A binder for this site has to cover aromatic and aliphatic side chains while also accommodating the charged groups and exposed backbone around them. The site belongs to acyl-coenzyme A thioesterase 13 isoform X2 from Schizophora.

Target sequence: MFKVTGGGDGRCIGEFRVAKSHLNAAGTLHGGFIATIVDHVTSYALMSTDSHPGTSVDLRVSYMSPAKESDDVIVDATTLKVGKSLAFIDCVLRKKSDGTIIAKGGQTKYVNFKK

Starting minibinder, 72 residues: SEEAERIARLRRFLREFKRQMAEMKEEYERLARSGSEEDRELAELLKSDYEDLRDFLGEDVIRSLEEILARH

This is the structural model for those sequences.
Amino acid sequence: MFKVTGGGDGRCIGEFRVAKSHLNAAGTLHGGFIATIVDHVTSYALMSTDSHPGTSVDLRVSYMSPAKESDDVIVDATTLKVGKSLAFIDCVLRKKSDGTIIAKGGQTKYVNFKK
Amino acid sequence: SEEAERIARLRRFLREFKRQMAEMKEEYERLARSGSEEDRELAELLKSDYEDLRDFLGEDVIRSLEEILARH
Repeated sequence: MFKVTGGGDGRCIGEFRVAKSHLNAAGTLHGGFIATIVDHVTSYALMSTDSHPGTSVDLRVSYMSPAKESDDVIVDATTLKVGKSLAFIDCVLRKKSDGTIIAKGGQTKYVNFKK
Repeated sequence: SEEAERIARLRRFLREFKRQMAEMKEEYERLARSGSEEDRELAELLKSDYEDLRDFLGEDVIRSLEEILARH
């Protein structure tokens, strides 16, 4: 379960608690799940502007520290730029307990759709 | 105050999120009724994107924002 705690105007900030279903075989937060979080929360950040939600051009994640079951994770996505064709959004995941960066990433989205 | 401004931003966020989800749904429904096969194929892709955004965390986003705003 994900809870929005802040955002708007191109930003989406929320948090979730790491559950057993989010873990890889080593017992840490699965890198694929982190990438899915980055993909979706950056899209939600973009949707808080008046840009089209678009489609992904690229998705980037650098994994920096593990997280374990029951860790609270802060997800903070910020729209950096919305151009005519491309939008750029960053995202950081941190442990709530001490601010340790779990991962940094973002995505570039194609947003030039007719309305 | 800072809290009042935070709540105002979250209210705008919820309004815009709901508007964007509704417009995305209208977009793929329009394309699905087109005579063009390209438009119908795009409609299916946009429908899939809409459902994914809604189902992964989108309902949680709406629910959590509504809970915050109901207290204010």

All structures and binding effects here are computed by a model, not measured in a laboratory. Changes are always in the binder, and the residues it touches are the target's. Each mutant is built on the running best and compared with it.

What does F56->G do, removing a ring in the binder's second helix that rests on target F33, T36, I37 and H40? Predicted binding is essentially unchanged, and the starting design stays. Glycine only grazes H40 and Y44, so the contacts do not explain why the loss costs so little.

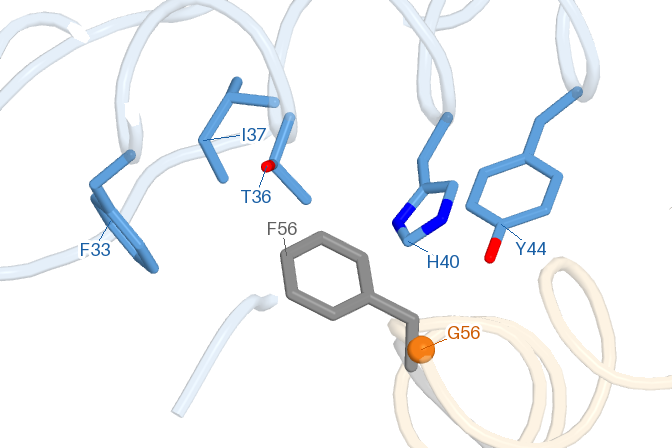
F56->G near target F33, T36, I37 and H40, with the old side chain gray, the new one orange and target residues blue. Each close-up shows one of several predicted models, with close polar atoms joined by dashes; the discussion ignores those that don't recur across predictions.

How do L10->R, F17->Y and E23->M fare in the first helix, where leucine touches target G6, phenylalanine meets Y44 and M47, and glutamate pairs with K115? Computed binding goes down sharply. Arginine hydrogen-bonds to the T5 backbone and tyrosine keeps the ring's partners, but the salt bridge disappears, as does binder R6's bond to T5. Either loss may contribute.

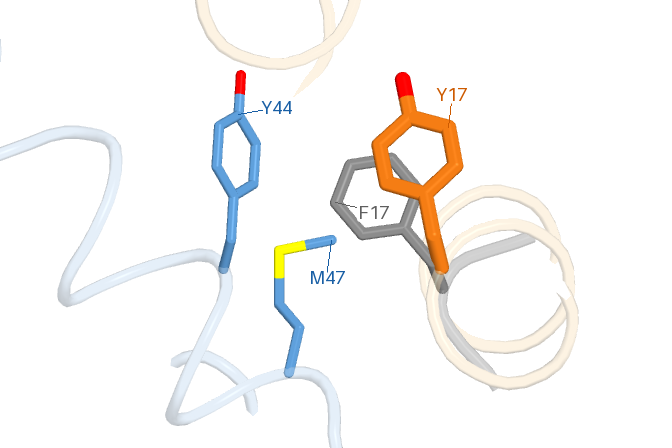
F17->Y beside target Y44 and M47.

What follows from R12->F and F13->Y, when the arginine pairs with target D9 and the phenylalanine sits among V4, G7, G8, C12 and S48? Predicted affinity is far lower. The model cannot place the binder reliably. A lost charge pair or a crowded hydroxyl could be responsible.

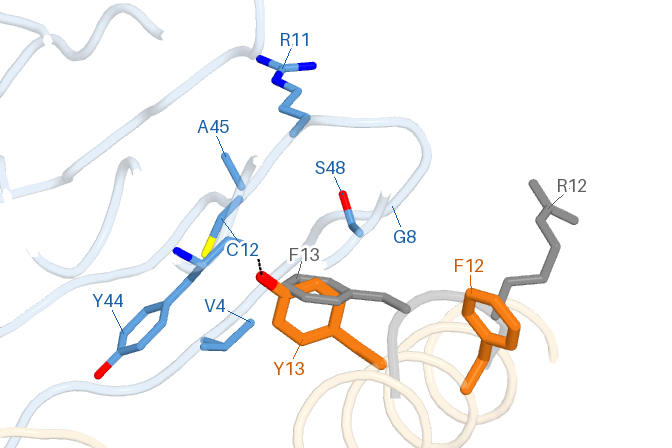
R12->F and F13->Y near target V4, G8, C12 and S48.

What about L57->F with S64->R in the second helix, replacing a leucine against target F2 and Y44 and a serine that touches K3 and bonds to the V4 backbone? This is a much poorer predicted binder. No dependable arrangement emerges, perhaps because of the added bulk.

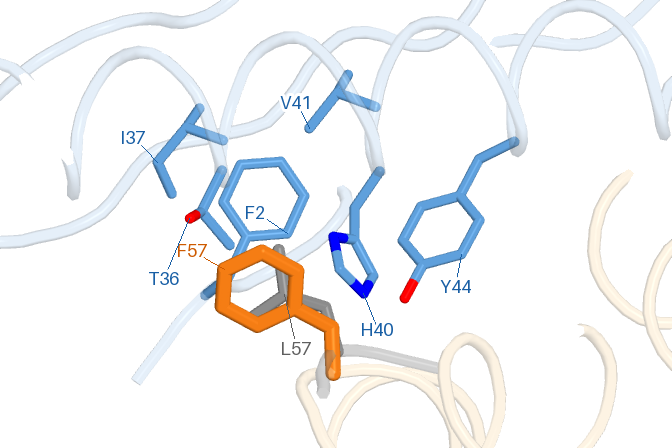
L57->F among target F2, I37, H40 and Y44.

How does the design respond to F17->W, enlarging the ring on target Y44 and M47, plus E44->R, at a second-helix position without lasting contact? Predicted affinity is higher, and both changes are carried forward. Tryptophan keeps the same partners, arginine finds none, and binder Q20 gains contact with target P53 and the M47 backbone. The broader ring plausibly covers this hydrophobic patch better, though neither change is tested alone.

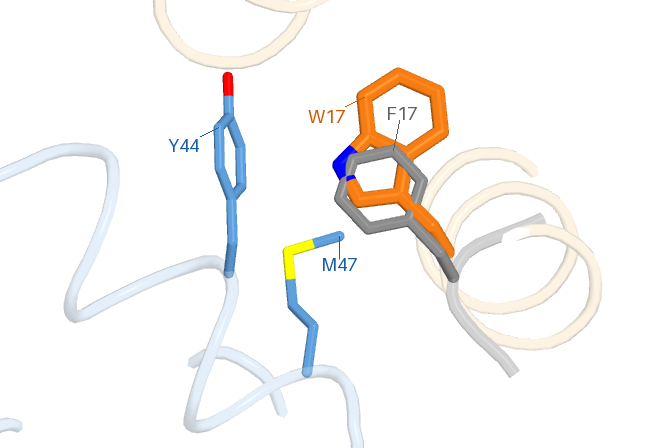
F17->W against target Y44 and M47.

What does L57->F do by itself, where leucine now touches target F2, I37 and Y44? Predicted binding is reduced. The ring adds H40 to those partners, but binder F56 loses I37, suggesting that the neighboring rings compete in this setting.

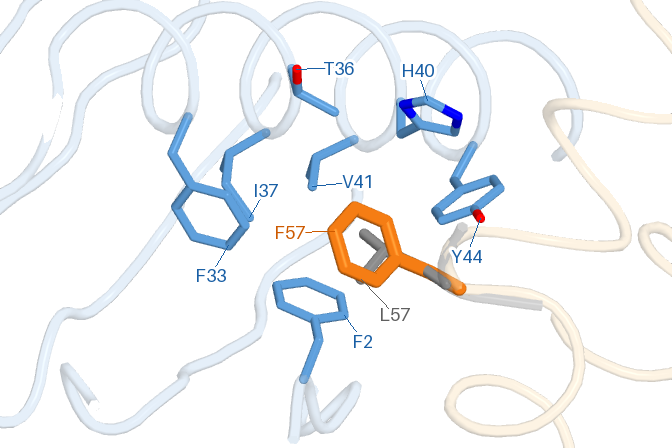
L57->F with target F2, I37, H40 and Y44.

What happens with G58->F, at a second-helix glycine that just brushes target Y44? Computed binding drops steeply. The binder's placement becomes uncertain, possibly because this spot needs glycine's small size or backbone freedom.

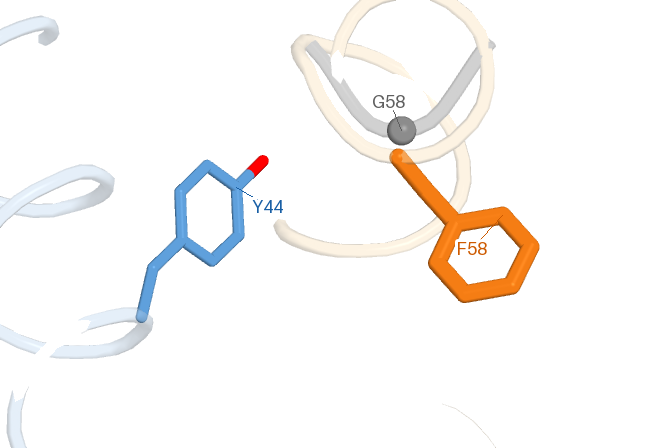
G58->F near target Y44.

Does L65->I matter, reshaping a second-helix side chain that lies on target V4? Predicted binding stays about level, and leucine is retained. Isoleucine also reaches V4, so either branched hydrocarbon seems adequate.

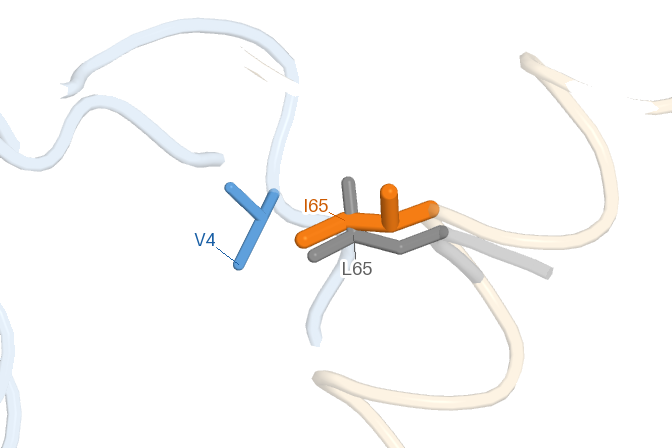
L65->I beside target V4.

How does F13->M fare, putting a flexible chain where a ring meets target V4, G7, C12 and S48? Predicted affinity is much lower. Methionine gains G8 but loses V4, while binder Q20 and L57 lose target P53 and I37, respectively. A rigid, flat ring probably seats the helix better against this glycine-rich stretch.

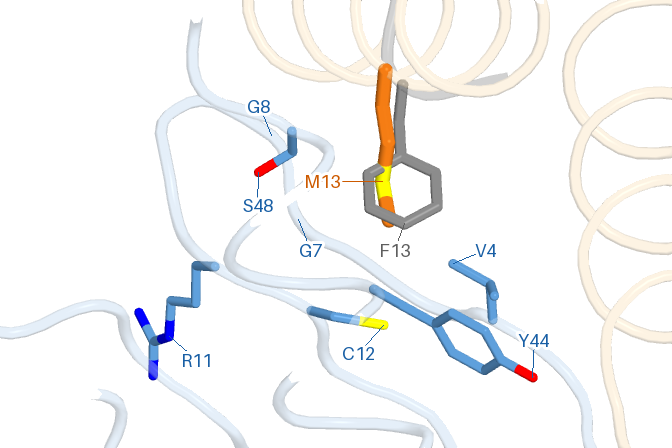
F13->M among target V4, G7, G8, C12 and S48.

What comes of D52->S, at a second-helix aspartate whose backbone bonds to target H40? Computed binding goes up, making this the running best. Serine keeps that bond and adds one from its hydroxyl to H40. Removing a negative charge near target D39 may also help.

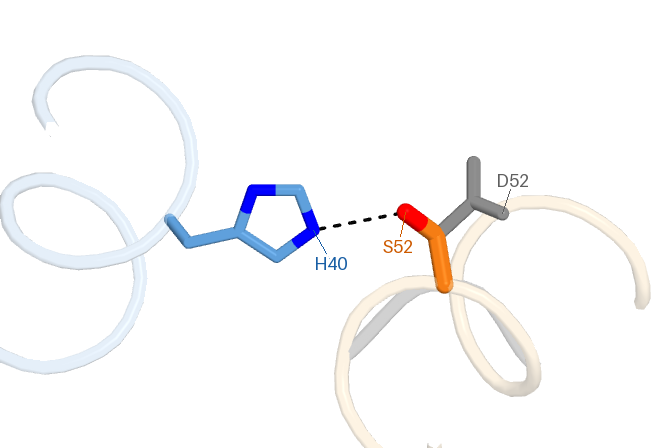
D52->S next to target H40.

What if E27->L, R30->M and S52->Y come together, replacing a glutamate bonded to target H52, an arginine grazing K115 and the serine bonded to H40? Predicted binding is greatly reduced. Tyrosine lies against T36, D39 and H40 and bonds to D39, but leucine loses the H52 bond and methionine has no regular partner. The lost polar contacts may outweigh the new ones.

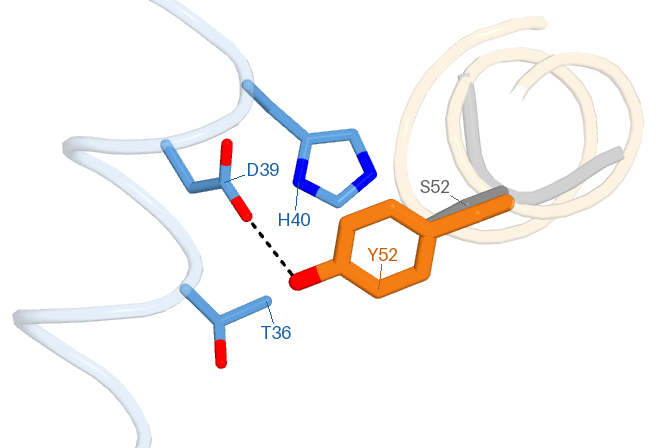
S52->Y with target T36, D39 and H40.

How does G58->F behave with binder S52 in place, the glycine still skimming target Y44? The mutant is again a far poorer predicted binder. This time its backbone bonds to Y44, but binder L53 loses its own bond there and binder F56 leaves target I37. The bulk appears to disturb its neighbors.

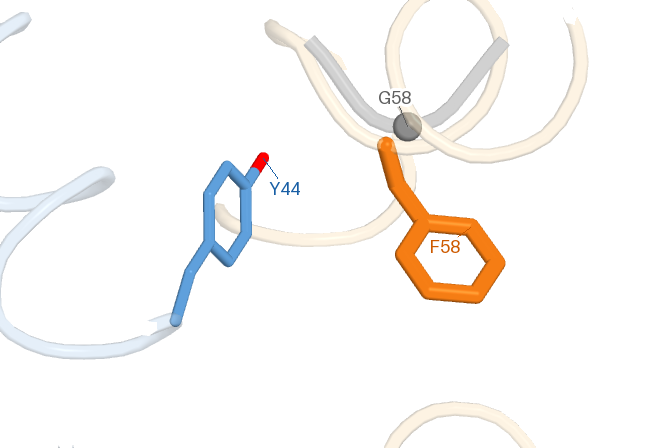
G58->F beside target Y44.

What results from W17->V and R30->W, shrinking the residue on target Y44 and M47 and replacing the arginine at the edge of K115? Predicted affinity is lower. Valine reaches Y44 but not M47, and the new tryptophan makes no lasting contact. Reduced coverage of M47 is a likely, though unisolated, cause.

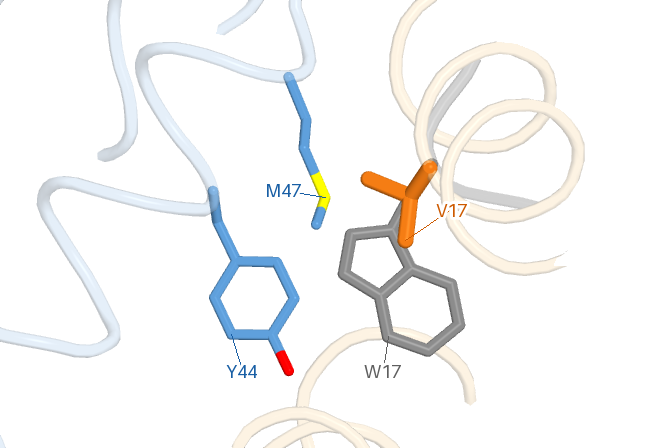
W17->V against target Y44 and M47.

What do Q20->E and L57->R bring, given that the first-helix glutamine bonds to the backbone of target M47, T49 and S51, and the leucine touches F2, I37 and Y44? Computed binding falls a long way. There is no trustworthy placement to inspect. Glutamate cannot donate hydrogen bonds as an amide does, and arginine puts charge on an oily patch, so either could be at fault.

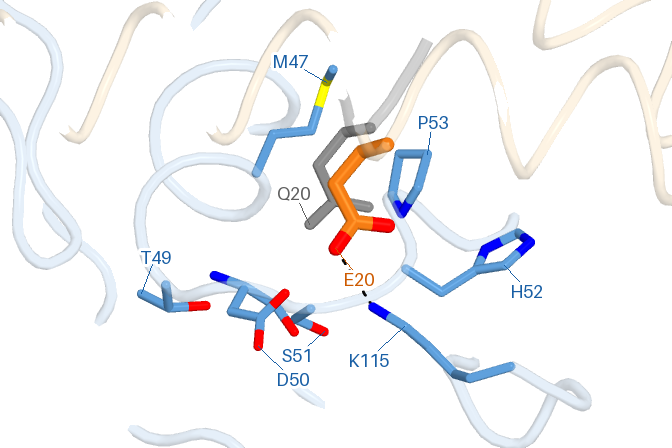
Q20->E near target M47, T49, D50 and S51.

How do E16->R, D49->E and L57->F combine, where the glutamate hardly reaches target M47, the aspartate bonds to T55, and the leucine meets F2, I37 and Y44? Predicted binding is improved, and all three join the running best. From the first helix, arginine forms salt bridges with D9 and D50 and bonds to the S48 backbone. From the second, glutamate pairs with K109, though close to the like-charged D39, and phenylalanine keeps leucine's partners. Since L57->F alone lowers predicted affinity in an earlier design, the new charge pairs are the likelier source of the gain.

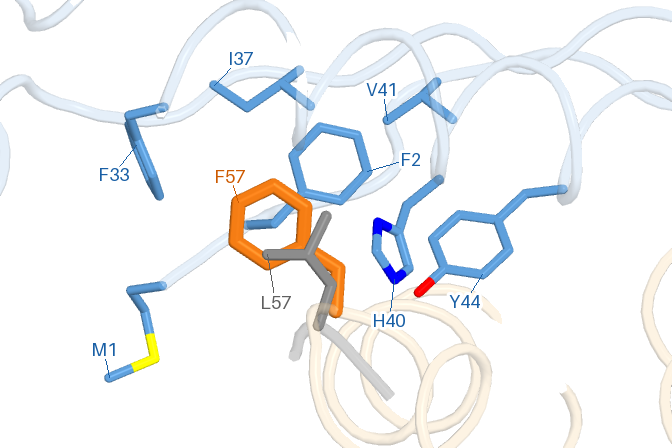
L57->F amid target F2, I37, V41 and Y44.

What is the effect of Q20->M, F57->I and S64->E, altering the amide bonded to the target backbone at M47, T49 and S51, the ring on F2, I37 and Y44, and the serine bonded to V4? Predicted affinity is far lower. Methionine touches M47 and P53 without hydrogen bonds, isoleucine keeps only Y44, and glutamate finds no stable partner. Losing bonds to the target backbone probably matters.

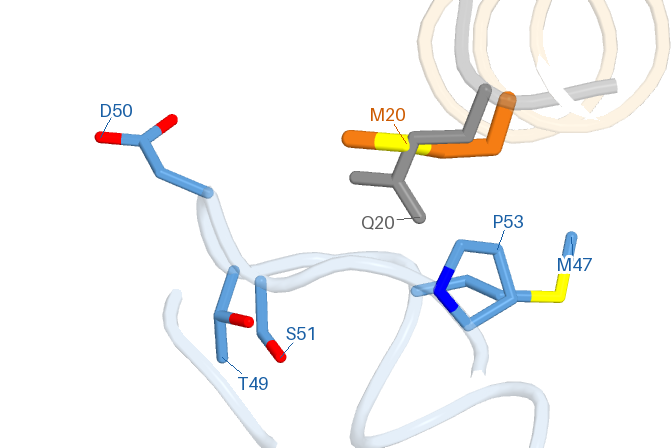
Q20->M near target M47, T49, S51 and P53.

What does F57->N do, setting a small amide where the ring meets target F2, I37 and Y44? Computed binding goes down. Asparagine touches F2 and bonds to its backbone but gives up I37 and Y44. The new bond apparently does not repay the lost hydrophobic contact.

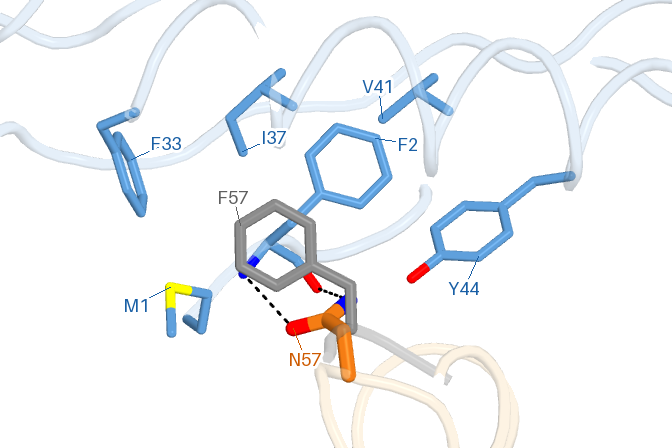
F57->N with target F2, I37 and Y44.

How do S52->E, F56->L and F57->L fare, replacing the serine bonded to target H40 and the rings that together cover F2, F33, T36, I37, H40 and Y44? The result is a much poorer predicted binder. Glutamate sits near target D39, binder L56 loses steady contact, and binder L57 touches only I37 and H40. Charge repulsion and thinner packing may both contribute.

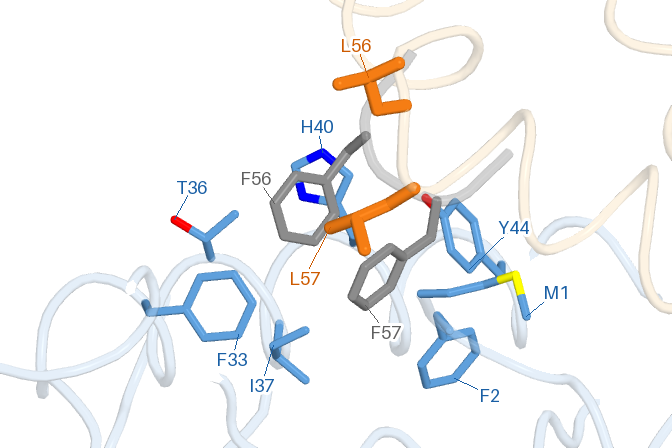
F56->L and F57->L near target F2, F33, I37, H40 and Y44.

The best design overall carries E16->R, F17->W, E44->R, D49->E, D52->S and L57->F, and its predicted affinity is far higher than that of the start.

Its sequence: SEEAERIARLRRFLRRWKRQMAEMKEEYERLARSGSEEDRELARLLKSEYESLRDFFGEDVIRSLEEILARH

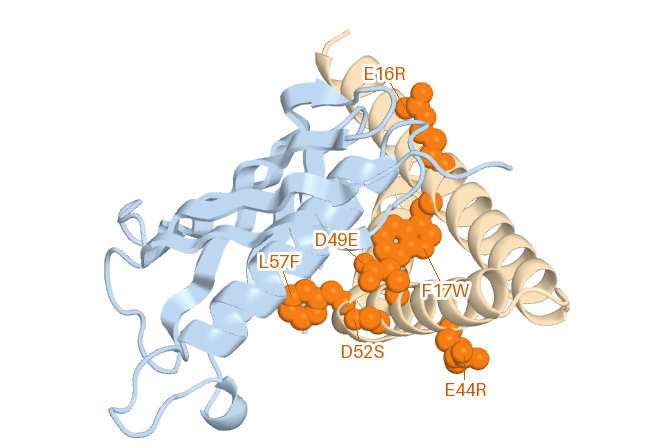
The whole final complex, with the target pale blue, the binder pale orange and side chains that differ from the start as orange spheres.

On the binder's first helix, the predictions favor phenylalanine at 13 against the target's glycine-rich stretch. Judging from combined changes, they also favor arginine at 16 between target D9 and D50, a broad aromatic at 17 over Y44 and M47, and glutamine at 20 to bond with the target backbone.

On the second helix, they favor a small hydroxyl at 52 beside target H40, a hydrophobic residue at 57 against F2, I37 and Y44, and glycine at 58. Glutamate at 49 facing target K109 and serine at 64 along V4 have support only from combined changes. Position 65 accepts leucine or isoleucine, and the ring at 56 is dispensable in the starting design despite its contacts. The predictions argue against a bulky ring at 58, methionine at 13, polar side chains at 57, negative charge at 52, and trading away bonds to the target's exposed backbone.